# A minibinder against a nuclear transport factor 2 family protein

The starting design is a 92-residue minibinder that rests its third and fourth helices against a helix and neighboring strand of its target, a nuclear transport factor 2 family protein from Chloroflexota. All structures, and every verdict on whether binding rises, falls or holds, are computed rather than measured.

Target sequence: MTPDEATAVATIQRWLEGFNARDAAVQVDTFNFPHVRLAGGKFRTIEDGDAMRTQNATGTERLRAEGWGYTTLESITPVQSGPGKVHVAVHYARRRSDGTVYTEFDSLWIVTEQDGHWGVQFRSSYLENQ

Starting design: MSKHKIEAFKELAKNPELREKMPAYFDEFEELLKRYDKVEKSKDSGSAKGKRKMESLEDQMIDLIEDAIFLLKIAAPDNPGLAEIAKKILKN

A model of the two together, with the target as the first chain:
Amino acid sequence: MTPDEATAVATIQRWLEGFNARDAAVQVDTFNFPHVRLAGGKFRTIEDGDAMRTQNATGTERLRAEGWGYTTLESITPVQSGPGKVHVAVHYARRRSDGTVYTEFDSLWIVTEQDGHWGVQFRSSYLENQ
Amino acid sequence: MSKHKIEAFKELAKNPELREKMPAYFDEFEELLKRYDKVEKSKDSGSAKGKRKMESLEDQMIDLIEDAIFLLKIAAPDNPGLAEIAKKILKN
């Protein structure tokens, strides 16, 4: 694993900590902007940290409605990399508070370095209910 | 079809009891509307840049409402306040 690959993996792991804590500041800090997400056949752009903080609030309401307890990273694998850009294959499981898996999905995450900052810049997710 | 849902959400946002059932969604919706209105009233509203910005904001509002509809599908059966919102949005 290259240093850039290790940094990309650590960025995603730190994002997951923020995601599970519903900590918008950690999630913003682990992203680069503009951020693009492809899911359900649609591109959605998060322009900046303020937009992401708002998305975190609506995301929390949706996760609560699903009965979400926490998310686990079942696998994480850098699949293509170059200087300052790493493509990472991830498999997530969404779980009830008792650990029961209620949904799983694959996603491709692109982590980039911008002006010395590593952050998730792109997500392509096989998650149709988003 | 999509613009009809924007108008329905505008009406729902006026009812404080209903908006308290999914507050983050109505808060984000109002922020997107505020940004849209600002561009529409600006000098750029007729320019290609201004039109692209307004279209992007409309798309974001539509995406938000579609996400809200999904939430309502999974939560409304067990939540009368959310069921009322679902009924009003889907009545079209």

On binder helix 3, P23, A24, Y25 and E28 cover the target helix from T54 to E61. On binder helix 4, F70, L71 and I74 gather around target R62 and A65. Binder D63 and E66 form salt bridges with target K42, and binder D67 with target R62. Each step mutates the best binder so far, called the reference, and is compared with it.

## Along the target helix

The first step is Y25E+F70Q+I74L. Y25 lies against target T58 and E61 and hydrogen-bonds to the T58 backbone, F70 meets target R62 and N129, and I74 meets target A65. Looking at this trio, the predicted binding verdict is strongly unfavorable. No reliable pose emerges. Replacing a ring with a negative charge beside target E61 is a plausible cause, though the mutations are not separated.

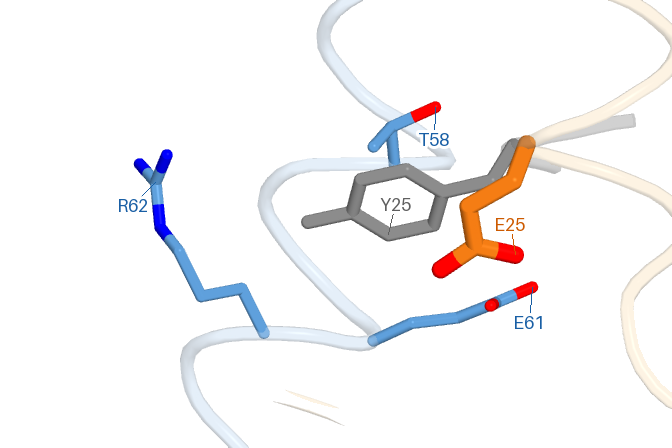
Y25E near target T58, E61 and R62, with the old side chain gray, the new one orange and target residues blue. Dashes in these pictures mark polar contacts in a single prediction; the discussion ignores those that don't recur across predictions.

E28N+F70Q alters the residues resting on target T54 and on target R62 and N129, respectively. The takeaway is that predicted binding holds about steady, and the reference stays. N28 keeps the T54 contact, while Q70 only grazes its partners, suggesting that the aromatic ring is dispensable.

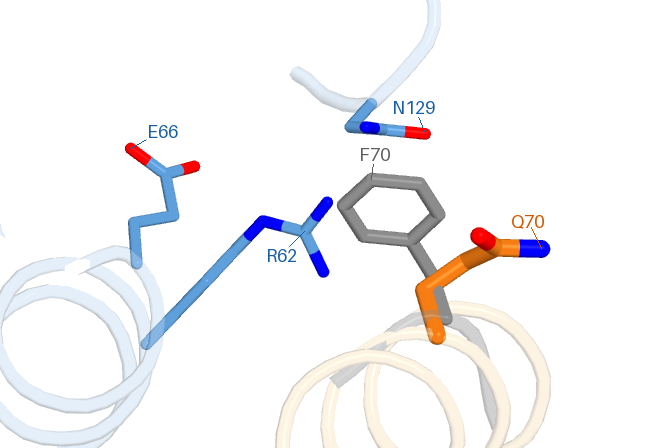
F70Q beside target R62, E66 and N129.

A75R lengthens a helix 4 residue that has no lasting target contact. It would seem to leave predicted affinity much higher, and the mutant becomes the reference. R75 reaches target A65, and binder E28 gains contacts with target Q55 and T58, although binder P23, Y25 and L71 lose some contact. With no new salt bridge, reach may matter more than charge.

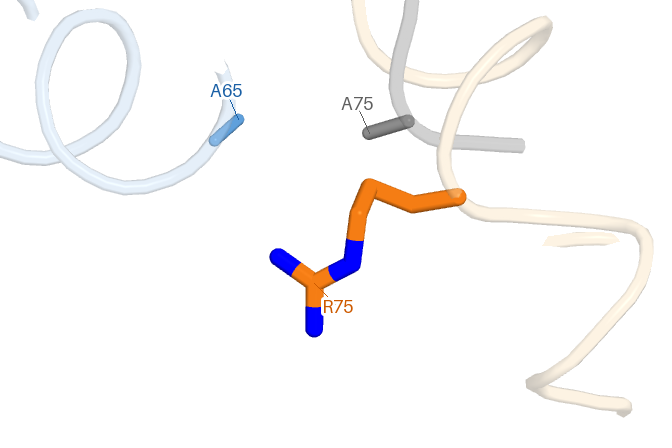
A75R beside target A65.

E28Y replaces a glutamate that touches target T54, Q55 and T58 and hydrogen-bonds to T58. The computed binding verdict is strongly unfavorable. Tyrosine keeps the same neighbors and moves the hydrogen bond to Q55. The ring may be too bulky here, but the contacts alone do not explain so large a loss.

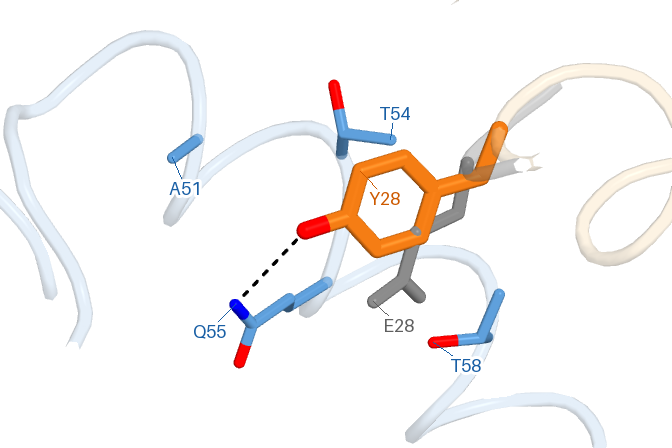
E28Y among target A51, T54, Q55 and T58.

Y25S+S56K removes the ring lying on target T58 and E61 and lengthens a helix 4 serine with no regular partner. The takeaway is that modelled binding deteriorates. S25 hydrogen-bonds to target E61, and K56 brushes target E47. The new hydrogen bonds probably cannot replace the ring's broad packing surface.

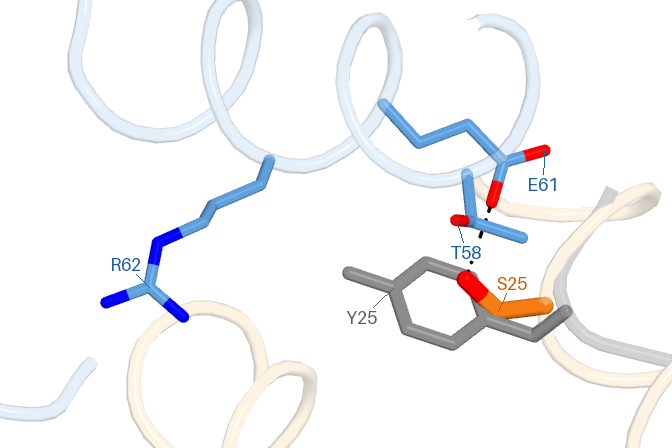
Y25S beside target T58, E61 and R62.

Next comes A24G+L71S+P77A. A24 nestles against target A57, T58 and E61, L71 touches target A65, and P77 has no steady partner. These mutations appear to leave expected affinity far lower. G24 makes only backbone hydrogen bonds, to target T58 and E61, while S71 scarcely reaches A65 and A77 stays unengaged. Lost nonpolar packing and glycine's tendency to loosen helices could both contribute.

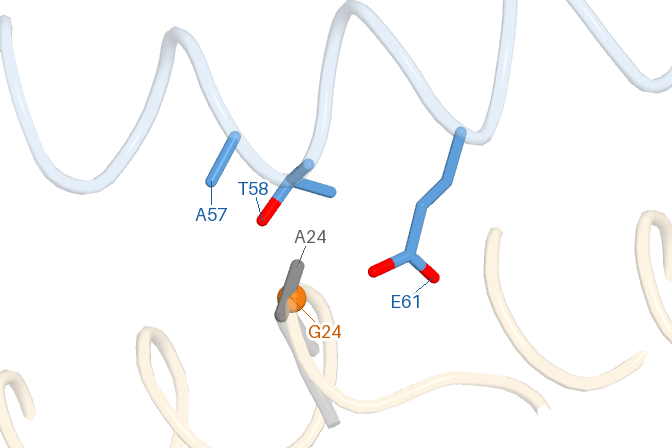
A24G against target A57, T58 and E61.

L64S changes a helix 4 leucine that only skims target T58. The predicted verdict on binding is strongly unfavorable. S64 grazes target R44, and binder A24 loses its packing against target E61. Since the leucine offers so little direct contact, it may instead support the arrangement of the binder's helices.

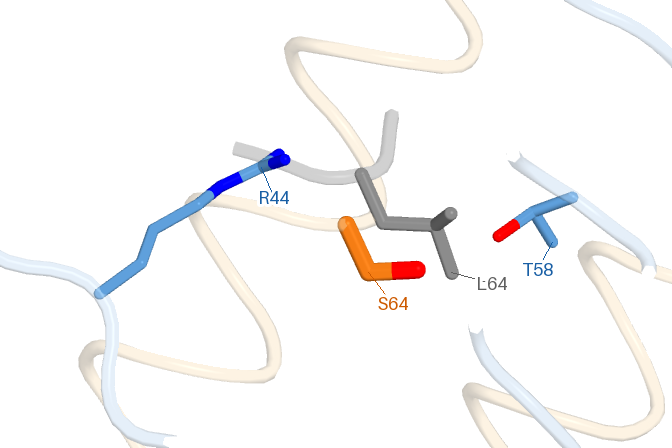
L64S near target R44 and T58.

A24E replaces the alanine tucked against target A57, T58 and E61, whose backbone hydrogen-bonds to E61. Here the takeaway is that computed binding deteriorates sharply. The binder has no dependable placement, probably because a site that fits a methyl group cannot take a longer, acidic side chain beside another glutamate.

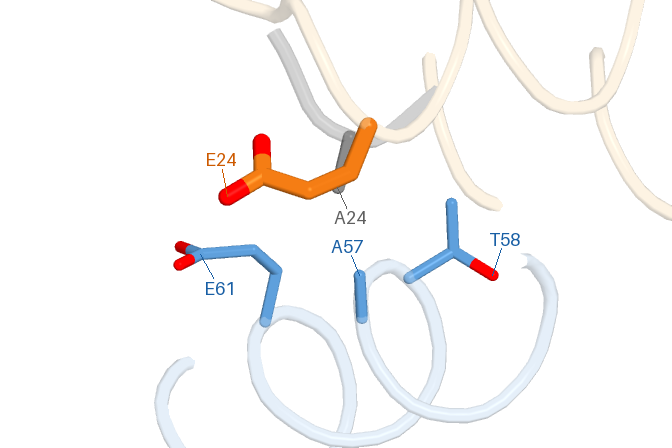
A24E against target A57, T58 and E61.

## The flanks, around target D48 and A65

R35Y+I74V changes a helix 3 arginine that forms a salt bridge with target D48, and an isoleucine now only lightly touching target A65. The pair seems to leave predicted affinity lower. Y35 meets target E47 and A51 and hydrogen-bonds to D48, but neither V74 nor binder L71 holds A65. Either the lost charge pair or the thinner packing could be responsible.

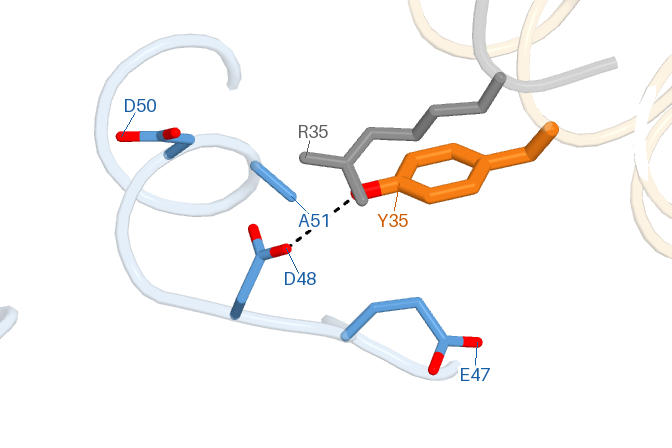
R35Y near target E47, D48, D50 and A51.

F70Q+I74L replaces the ring on target R62 and that same isoleucine near target A65. Looking at this pair, the modelled binding verdict is favorable, and both join A75R in the reference. Q70 barely reaches R62, while L74 settles onto A65 and binder P23 regains target E61. Leucine branches farther from the backbone than isoleucine and may fit better. Both mutations also appeared in the first step, which points toward Y25E as the trouble there, although that design lacked R75.

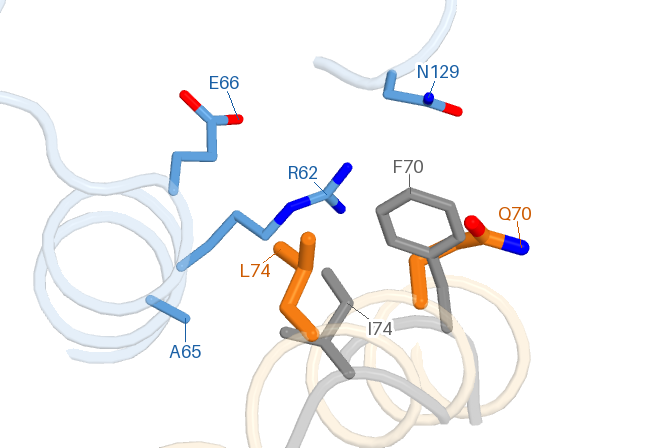
I74L and F70Q with target R62, A65, E66 and N129.

## The helical face from target T54 to E66

Y25S+E28A trims the tyrosine on target T58 and E61 and the glutamate contacting target T54, Q55 and T58. The takeaway is that predicted binding weakens. S25 again hydrogen-bonds to E61, A28 keeps only faint contacts, and binder R35 loses its salt bridge to target D48. Both steps containing Y25S fall behind, which suggests that the ring matters, though neither isolates it.

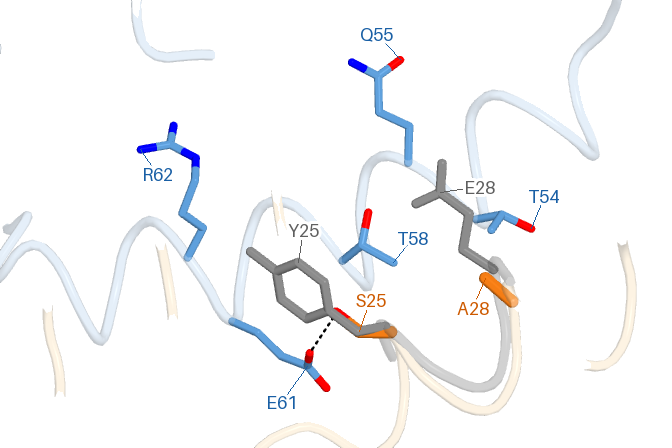
Y25S and E28A with target T54, Q55, T58, E61 and R62.

L74R puts a charge in place of the leucine resting on target A65. It would seem to leave computed affinity lower. R74 merely brushes target A65 and E66, forming no salt bridge, and binder A24 loses its backbone hydrogen bonds to the target. Compact nonpolar packing appears to suit this position better.

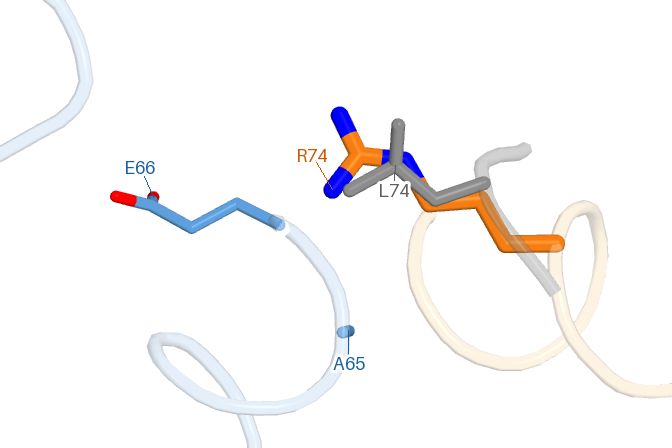
L74R beside target A65 and E66.

E28M replaces the glutamate that lies along target T54 and Q55 and hydrogen-bonds to target T58. The predicted binding verdict is strongly unfavorable. There is no trustworthy pose to explain it, but together with E28Y it suggests that large, less polar side chains suit this site poorly.

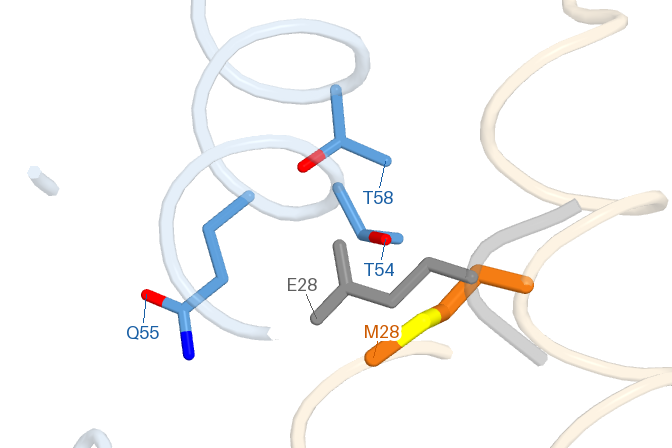
E28M near target T54, Q55 and T58.

R75L exchanges the arginine on target A65 for a shorter, uncharged residue. The takeaway is that modelled binding declines, so R75 stays. L75 still touches A65, but binder E28 loses its contact with target Q55 and its hydrogen bond to target T58. The cost may lie in how this particular binder sits as a whole.

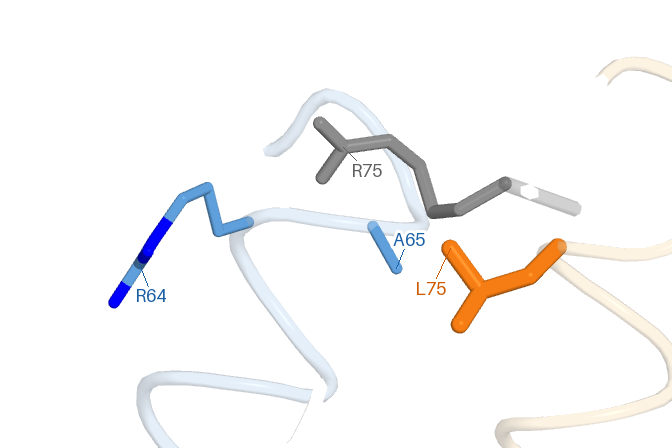
R75L beside target R64 and A65.

## Binder helix 4 and its surroundings

E28A+S56K+L71T spans both helices. E28 contacts target T54, Q55 and T58, S56 has no regular partner, and L71 lies against target E61 and A65. The combination appears to leave predicted affinity higher, and all three enter the reference. A28 and T71 touch the target only lightly, but K56 forms a salt bridge with target E47, binder D67 pairs with target R44, and binder L74 gains target R62. The new charge pairs may outweigh the lost contacts, though no single mutation can take the credit.

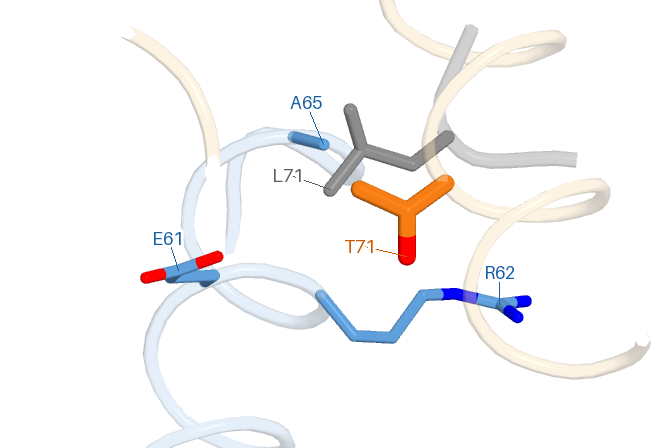
L71T near target E61, R62 and A65.

L74Y enlarges a leucine that now fits against target R62, A65 and E66. Looking at this mutation, the computed binding verdict is unfavorable. Y74 keeps the latter two but loses R62. New salt bridges, from binder E66 and D67 to target R44 and R62 respectively, apparently do not offset a poorer fit of the ring.

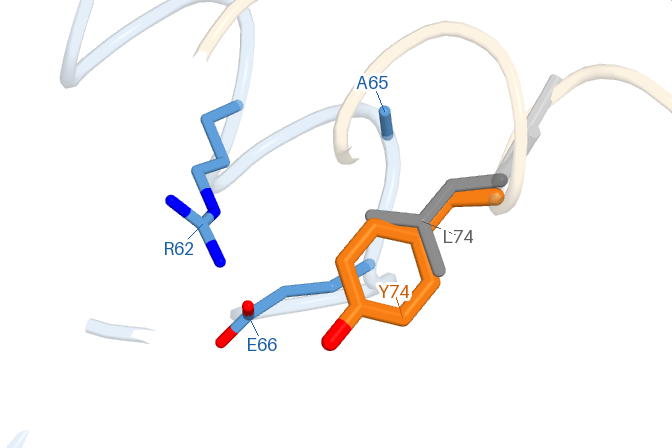
L74Y against target R62, A65 and E66.

A28H+P77A+D78K changes an alanine that grazes target T54 and two residues with no lasting target contact. The takeaway is that expected binding deteriorates. H28 presses on T54 and binder T71 gains target R62, while A77 and K78 remain unengaged. The contacts do not explain the loss, which could reflect bulk at position 28 or changes within helix 4.

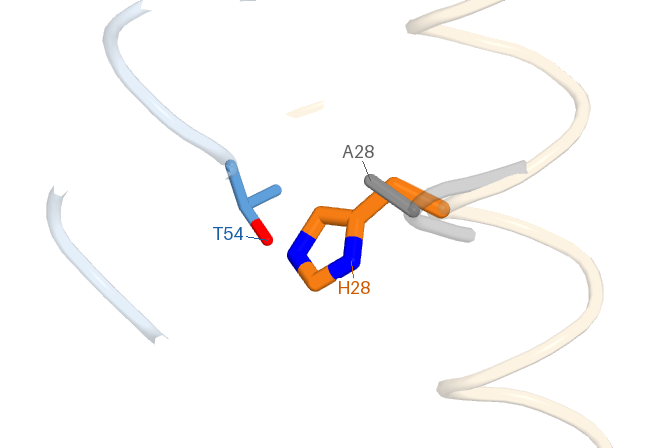
A28H beside target T54.

R75L is tried on the current reference, where the arginine still rests on target A65. It would seem to leave predicted affinity higher, and it is kept. Leucine holds the same contact and nothing else shifts, so the contacts offer no explanation. One possibility is that the E28 interactions lost in the earlier attempt are no longer at stake, now that binder position 28 is alanine.

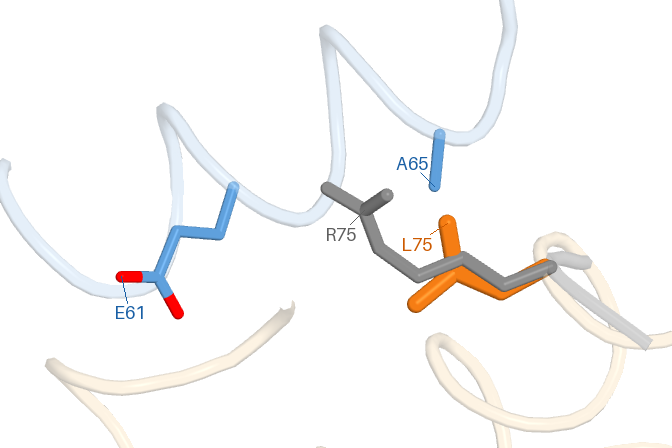
R75L beside target E61 and A65.

## The whole interface

The best design carries E28A+S56K+F70Q+L71T+I74L+A75L relative to the start. It is predicted to bind far better, with a confidently modelled interface.

Final design: MSKHKIEAFKELAKNPELREKMPAYFDAFEELLKRYDKVEKSKDSGSAKGKRKMEKLEDQMIDLIEDAIQTLKLLAPDNPGLAEIAKKILKN

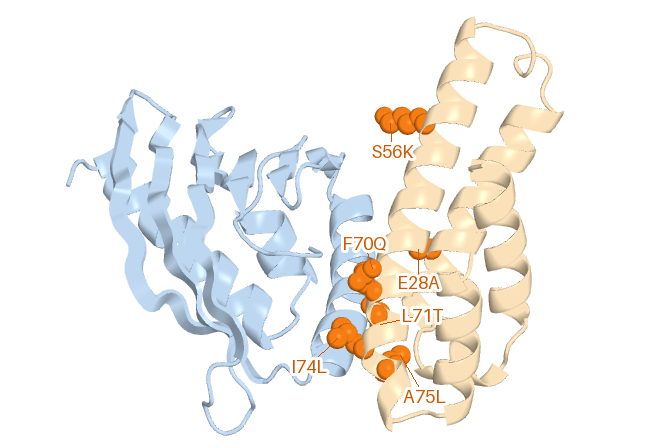
The final complex, with the target pale blue, the binder pale orange and side chains that differ from the start as orange spheres.

The predictions favor two packing patches on the target helix, supported by charge pairs. On binder helix 3, a small alanine at 24 and an aromatic tyrosine at 25 join P23 to cover target A57, T58 and E61. On helix 4, leucines at 74 and 75 meet target A65, with L74 and T71 also covering target R62. Leucine at 75 is favored only once E28A+S56K+L71T is present. Acidic binder residues at 63, 66 and 67 complement target K42 and R44, and a lysine at 56 pairs with target E47.

The predictions disfavor glutamate at binder position 24, tyrosine or methionine at 28, and arginine or tyrosine at 74. Every combination that removes the Y25 ring also fares worse. They favor keeping binder L64 as well, even though it hardly touches the target.